The target was the plasmid mobilization protein of Campylobacter upsaliensis.

Target sequence: MMKKINENEKKIIKKNIRFTPGEYSEIQKKAKELKMNFSQFVIFATLNKKSSSKKIPLFKELITQIAGTSNNLNQITRICNTQKSLNAHIVSNLILAINDLQEKIQIITKELNK

Starting minibinder sequence: SSRARREERRLRREIRELAPANGRLVDEALRLIRRRVSSEGSPEIAPEIISTLRDIVSVLAPLVAALRRLEEVEERSS

This is the structural model for those sequences.
């Protein structure tokens, strides 16, 4: 449940905040997805800080990355099995994908144990 | 809800089992690949490397599913 803002209360306090171009673009994108203006989204996200809110965005990104690596690994494995060969490029891609996977799983496991 | 909390505990337990299992398979795969590259100039792949990679994918599928489900449960419980 979102924390409600008093609709009758005027916003009278102004604060200047600096953003990098990347931060600004990301925040605007998220605000647009929720049909909020920039200020509404920032206030919403800050006031509705569930412990899992920061975990949810990171968790979603990590899950998507792991699923992508799993699909990539499956495709590489099928190519290796069909070709019966392991050239240097395939080896490099396998090692990079497997190491990336292990790292991401360790991050998620650490988050779950908190 | 109590149903959501029970499902969350089940999913967390499942992930705690699958993640180390996947990690052990990853370690074995890396060992096999590196040994093959170091000791042979041939590009042929050993069946044990293929089998281990397939095991990784097969363990990874339920792990990803459990993670996605846990995310859904946590979003709805807030």
């Amino acid at each position: 449940m979102m924390k409600k803002i008093n609709e009758n209360e005027k916003k009278i306090i102004k604060k200047n905040i600096r953003f990098t171009p990347g931060e600004y673009s990301e925040i605007q994108k998220k605000a647009k997805e929720l049909k909020m203006n920039f200020s509404q989204f920032v206030i919403f996200a800050t006031l509705n800080k569930k412990s899992s809110s920061k975990k949810i965005p990171l968790f979603k990104e990590l899950i998507t990355q792991i699923a992508g690596t799993s699909n990539n690994l499956n495709q590489i494995t099928r190519i290796c099995n069909t070709q019966k060969s392991l050239n240097a490029h395939i080896v490099s891609n396998l090692i990079l994908a497997i190491n990336d996977l292990q790292e991401k799983i360790q991050i998620i496991t650490k988050e779950l144990n908190k | 809800s109590s149903r959501a909390r029970r499902e969350e505990r089940r999913l967390r337990r499942e992930i705690r089992e699958l993640a180390p299992a996947n990690g052990r398979l990853v370690d074995e795969a890396l060992r096999l690949i590196r040994r093959r590259v170091s000791s042979e100039g041939s590009p042929e792949i050993a069946p044990e490397i293929i089998s281990t990679l397939r095991d990784i994918v097969s363990v990874l599928a339920p792990l990803v599913a459990a993670l996605r489900r846990l995310e859904e449960v946590e979003e709805r419980s807030s």

All structures and binding effects described here were computed, not measured.

## Round 1: R12S

R12, in the binder's first helix, hydrogen-bonded to the backbone of target L112. Replacing it with serine was expected to weaken the complex greatly. The variant had no reliable pose, but serine was probably too short to reach that backbone. The starting design remained the incumbent, the best design so far.

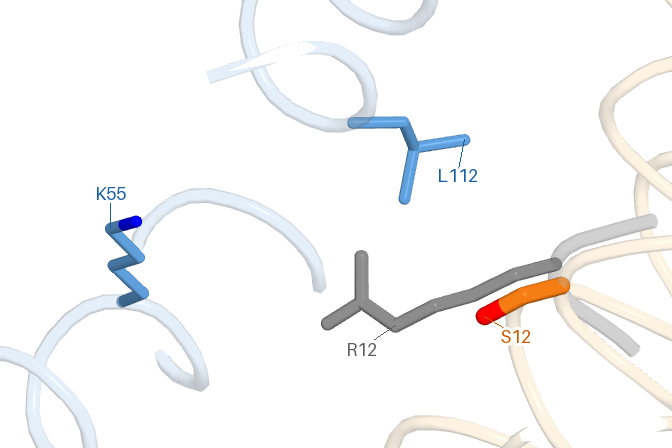
R12S beside target K55 and L112, with the old side chain gray, the new one orange and target residues blue. Dashes in these pictures mark polar contacts in a single prediction; the discussion ignores those that don't recur across predictions.

## Round 2: E44Q

This round examined E44Q in the binder's second helix, where the glutamate only grazed target loop residues K84, S85 and L86. Predicted binding was essentially unaffected. Glutamine kept the same faint contacts, suggesting that the negative charge contributed little, and the incumbent stayed.

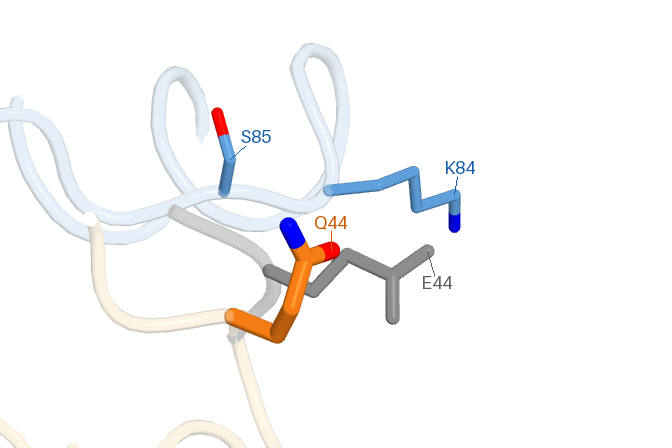
E44Q next to target K84 and S85.

## Round 3: R68H

Binder R68, in the second helix, lay against target I63. The R68H replacement severely compromised predicted affinity and was dropped. No dependable complex emerged. Arginine's long aliphatic stem can cover a hydrophobic neighbor, something the shorter, stiffer histidine may have been unable to do.

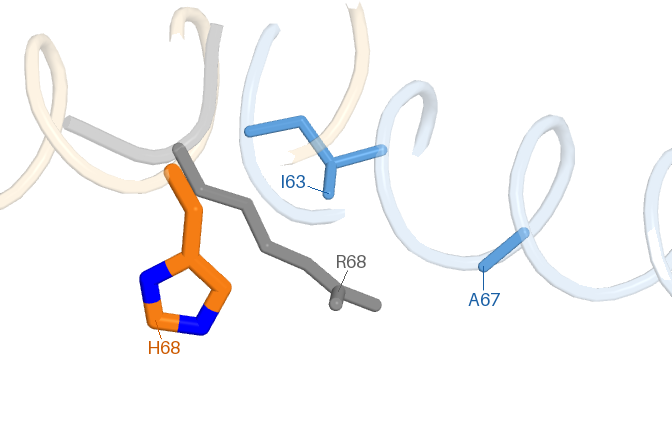
R68H with target I63 and A67.

## Round 4: E44R

Binder E44, at the fringe of the target's K84–L86 loop, became arginine. The variant was predicted to bind about as well and was not kept. R44 brushed target K84 and S85, so even charge reversal seemed unimportant here. Elsewhere, the hydrogen bond to the target's L112 backbone passed from binder R12 to R16, which may have compensated for its loss.

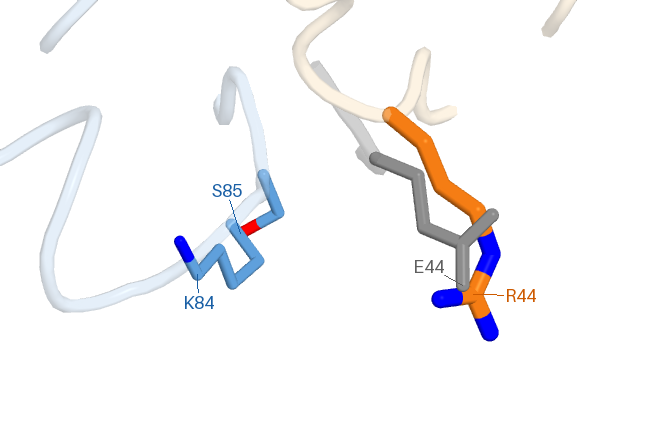
E44R near target K84 and S85.

## Round 5: A19R

A19, in the binder's first helix, made only light contact with target I105 and T109. The A19R variant showed far poorer predicted binding and was set aside. It could not be placed on the target with confidence. A plausible reason is that a long, charged side chain did not fit so close to the target helix.

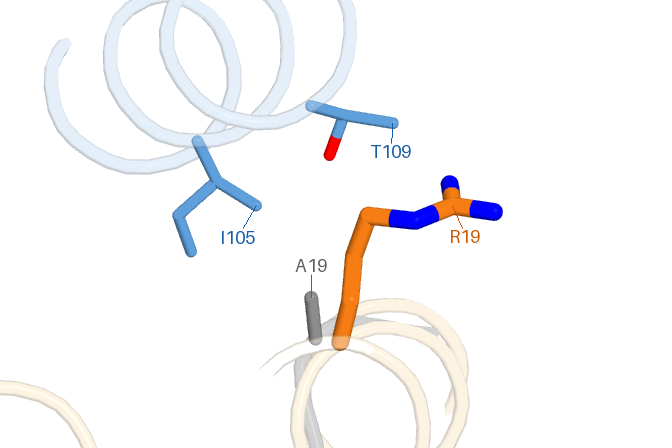
A19R with target I105 and T109.

## Round 6: I49M

Binder I49, in the second helix, just reached target L86. As a result of I49M, predicted affinity was neither gained nor lost. Methionine settled more fully against that leucine, but the cost of ordering a flexible side chain may have offset the contact. The incumbent kept isoleucine.

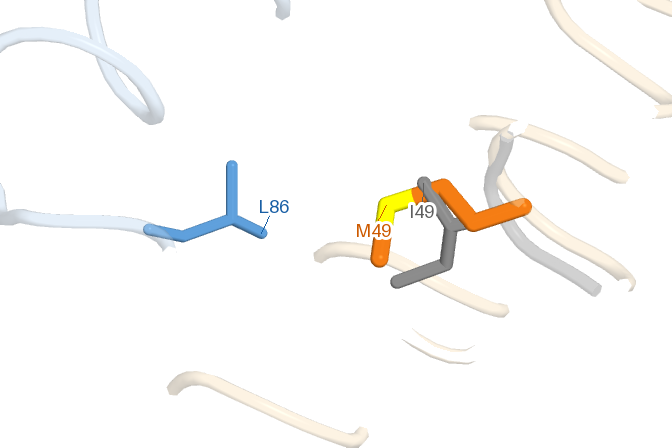
I49M beside target L86.

## Round 7: L63M

L63, in the binder's second helix, rested on target I105. Methionine in its place was expected to weaken the complex, so leucine stayed. M63 still met I105, but binder I56 lost its packing against target L73. The branched leucine perhaps held the neighboring helices in a closer fit.

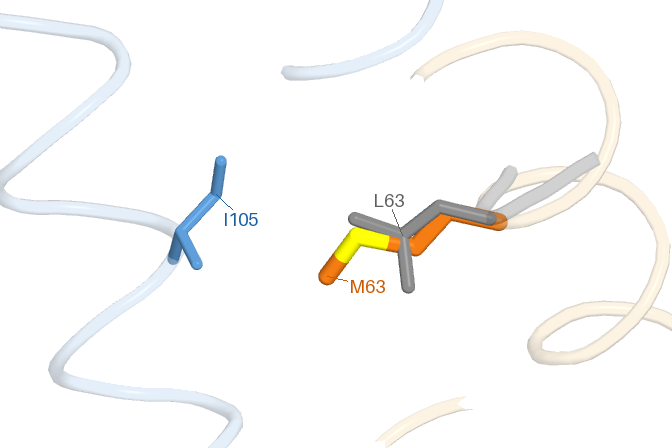
L63M beside target I105.

## Round 8: I33G

Here the replacement was I33G, at a first-helix binder position nestled against target L94 and I95. Predicted binding was sharply diminished, leaving no trustworthy pose, and the incumbent stood. Glycine removed the hydrophobic side chain and also tends to destabilize helices, so either effect could have been responsible.

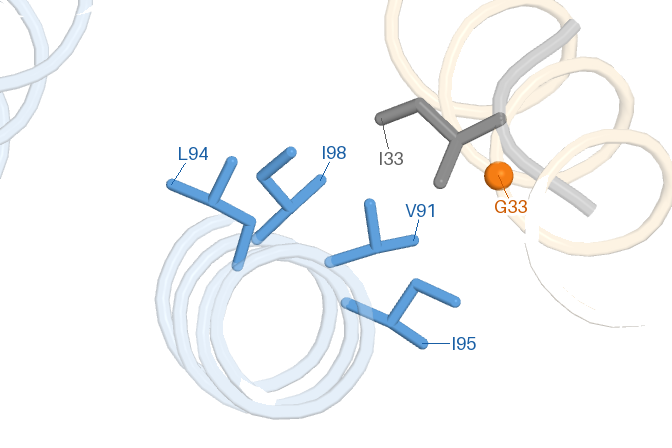
I33G among target V91, L94, I95 and I98.

## Round 9: A19G

Binder A19, which skimmed target I105 and T109, was changed to glycine. This replacement badly compromised computed affinity and was discarded. The binding geometry was too uncertain to interpret. With arginine also disfavored, the position appeared to need a small residue that supports a helix, even though its target contacts were slight.

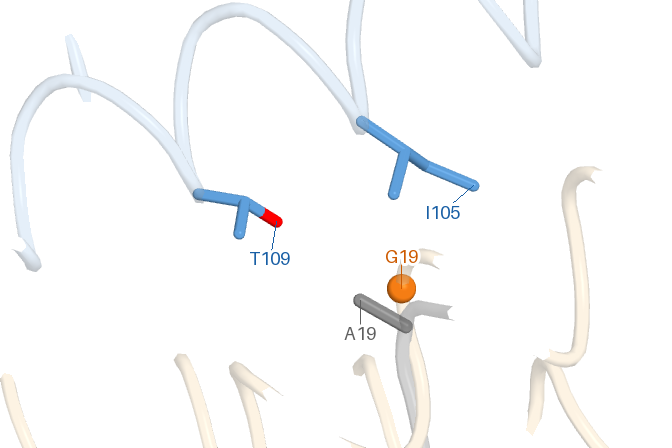
A19G with target I105 and T109.

## Round 10: V26I

V26, in the binder's first helix, sat against target I98 and Q102. The V26I variant was modelled to bind about as well as the incumbent and was not adopted. Isoleucine preserved those contacts and also reached target L101, but the added hydrophobic surface apparently brought no net benefit.

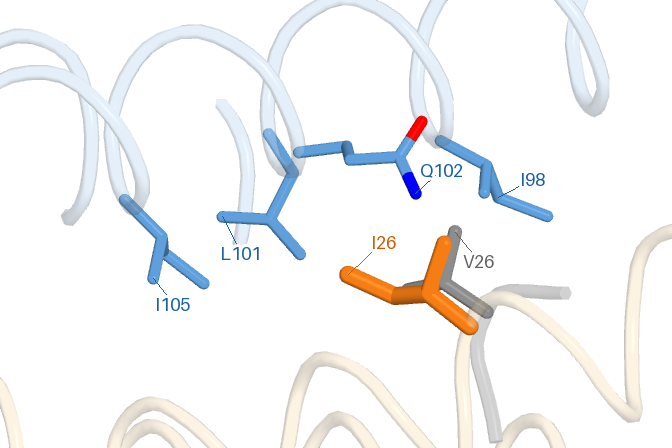
V26I among target I98, L101, Q102 and I105.

## Round 11: E75Q

E75, near the end of the binder's second helix, leaned on target I56. The E75Q variant showed essentially unchanged predicted binding. Glutamine made only glancing contact with that isoleucine, which suggested that this end of the interface bore little load. The incumbent was retained.

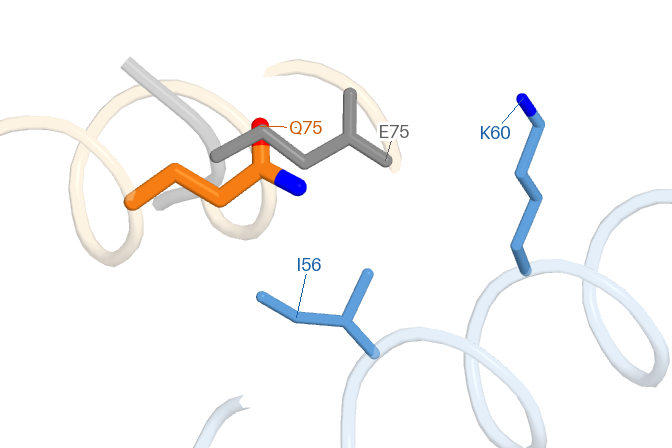
E75Q near target I56 and K60.

## Round 12: N22Y

Binder N22, in the first helix, was in contact with target I105. As a result of N22Y, predicted affinity was gained, and the variant became the incumbent.

Tyrosine lay across target L101, Q102 and I105 and hydrogen-bonded to the backbone of target I98. A broad ring tipped with a hydroxyl probably suited this largely hydrophobic stretch of helix. The gain seemingly outweighed losses nearby: binder V26 and L30 no longer packed against target Q102 and I98, respectively, and binder D27 lost its hydrogen bond to Q102.

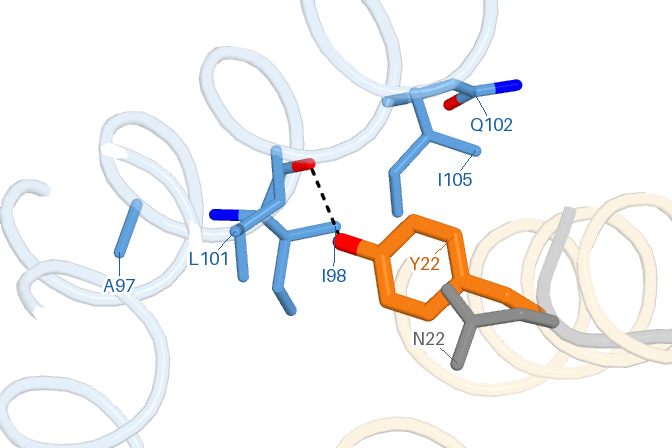
N22Y with target A97, I98, L101, Q102 and I105.

## Round 13: P43Q

In the new incumbent, P43 at the start of the second helix scarcely met target K84 and S85. P43Q was expected to leave the complex about as strong as before. Q43 formed a backbone-to-backbone hydrogen bond with target L86 and packed against target N87. Why these contacts brought no gain was unclear, and proline stayed.

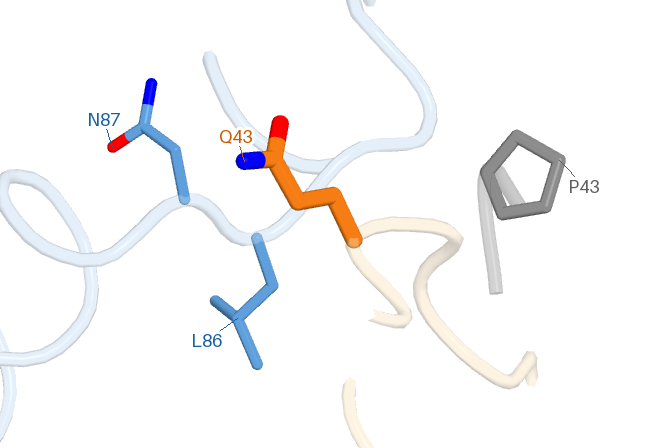
P43Q near target L86 and N87, with the old binder laid onto the new pose.

## Round 14: E44R

E44R was examined again, now in the binder carrying Y22, where E44 only brushed target K84. Computed binding was largely unaffected, and the replacement was not kept. Arginine found no lasting target contact, and binder I45 lost its backbone hydrogen bond to target K84. Neither interaction appeared important.

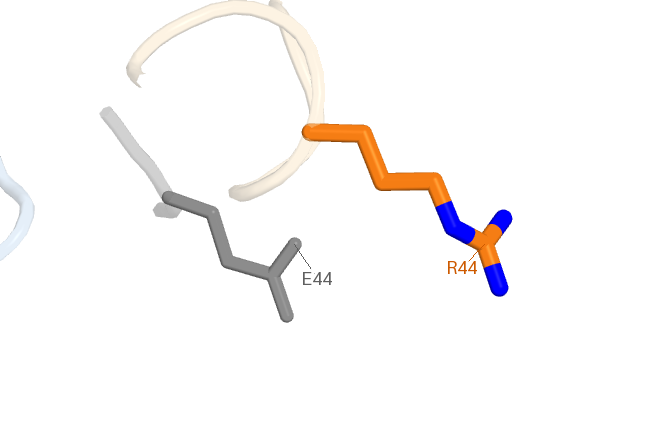
E44R with the old binder laid onto the new pose and no target residue close enough to draw.

## Round 15: L60H

L60, midway along the binder's second helix, fitted against target S70 and L101. The L60H replacement drastically compromised predicted affinity and was rejected. No convincing bound arrangement was found. Histidine probably placed polar ring nitrogens in the hydrophobic center of the interface, where shedding water would be costly.

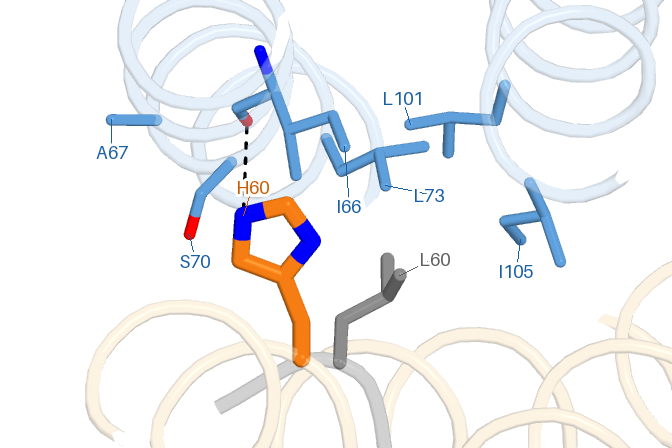
L60H among target I66, A67, S70, L73, L101 and I105.

## Round 16: R36Y

R36, late in the binder's first helix, had no consistent contact with the target. The R36Y variant was predicted to bind far better and became the incumbent, carrying Y22 with it.

Y36 packed against target L86 and V91 and hydrogen-bonded to the L86 backbone. It likely anchored the target's loop by covering hydrophobic side chains while satisfying a backbone polar group. Binder I33 also gained packing with target I95, as did binder I50 with target K84, although binder I45 gave up its backbone hydrogen bond to K84.

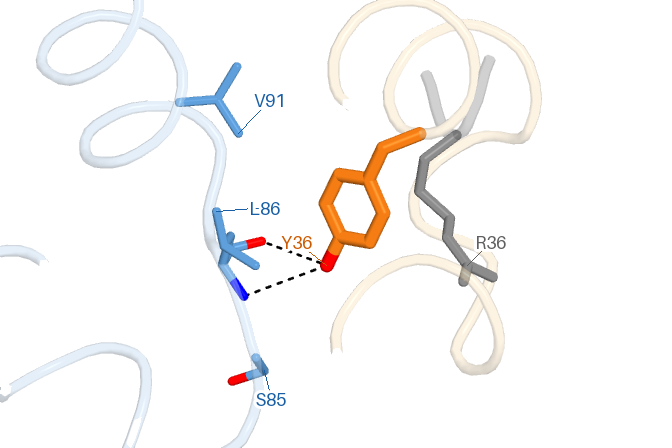
R36Y with target S85, L86 and V91, the old binder laid onto the new pose.

## Round 17: V26A

With both tyrosines in place, binder V26 rested against target I98. The V26A variant showed better predicted binding and became the incumbent.

Alanine only grazed target I98 and Q102, but binder D27 recovered its hydrogen bond to Q102, and binder I33 gained packing against target L94. A smaller residue one turn from the bulky Y22 may have let the helix settle more comfortably. Isoleucine had been tolerated here before Y22 arrived, so the benefit might depend on that neighbor.

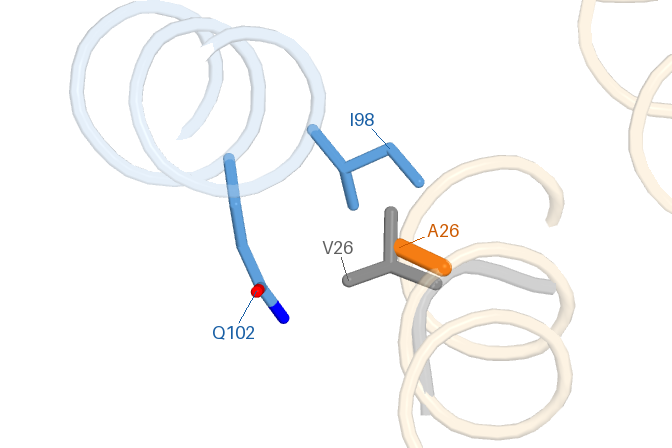
V26A beside target I98 and Q102.

## The final design and what the target wants

The best design overall combined N22Y/V26A/R36Y. It was predicted to bind far better than the starting design, with a confidently modelled interface.

Final sequence: SSRARREERRLRREIRELAPAYGRLADEALRLIRRYVSSEGSPEIAPEIISTLRDIVSVLAPLVAALRRLEEVEERSS

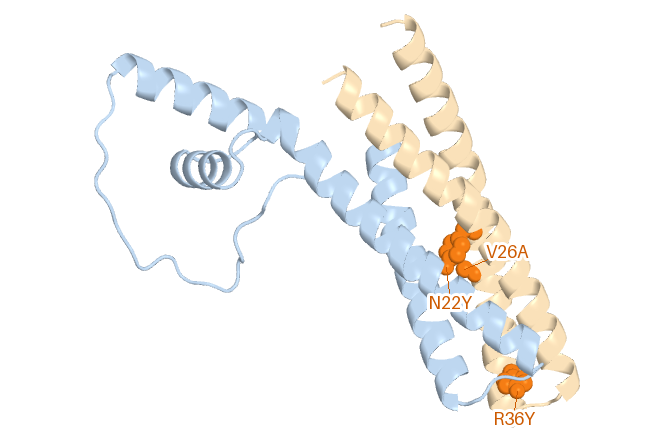
The whole final complex, with the target pale blue, the binder pale orange and side chains that differ from the start as orange spheres.

The predictions favored a binder whose two helices laid a hydrophobic face along the target's helices. On the first helix, binder I15 met target L112, while binder L30 and I33 covered the target's L94, I95 and I98 patch. On the second, binder L53, L60, L63 and L67 faced target L94, L101, I105 and I108, respectively. Where this face was probed at positions 33, 60 and 63, the original branched aliphatic side chains were preferred.

The predicted gains came from tyrosines at binder positions 22 and 36, each pairing ring packing with a hydrogen bond to the target backbone, and from alanine at 26 once both were present. The predictions also favored keeping alanine at 19 and long arginines at 12 and 68, which reached the backbone of target L112 and the side of target I63. Binder R16 and D27 added hydrogen bonds to target N113 and Q102, though neither was tested by replacement.

The replacements tried at binder positions 43, 44, 49 and 75 made little computed difference, even when they added contacts. The predictions argued against glycine at the helical positions 19 and 33, a large charged residue at 19, a polar ring at 60, shorter side chains at 12 and 68 and, less strongly, methionine at 63.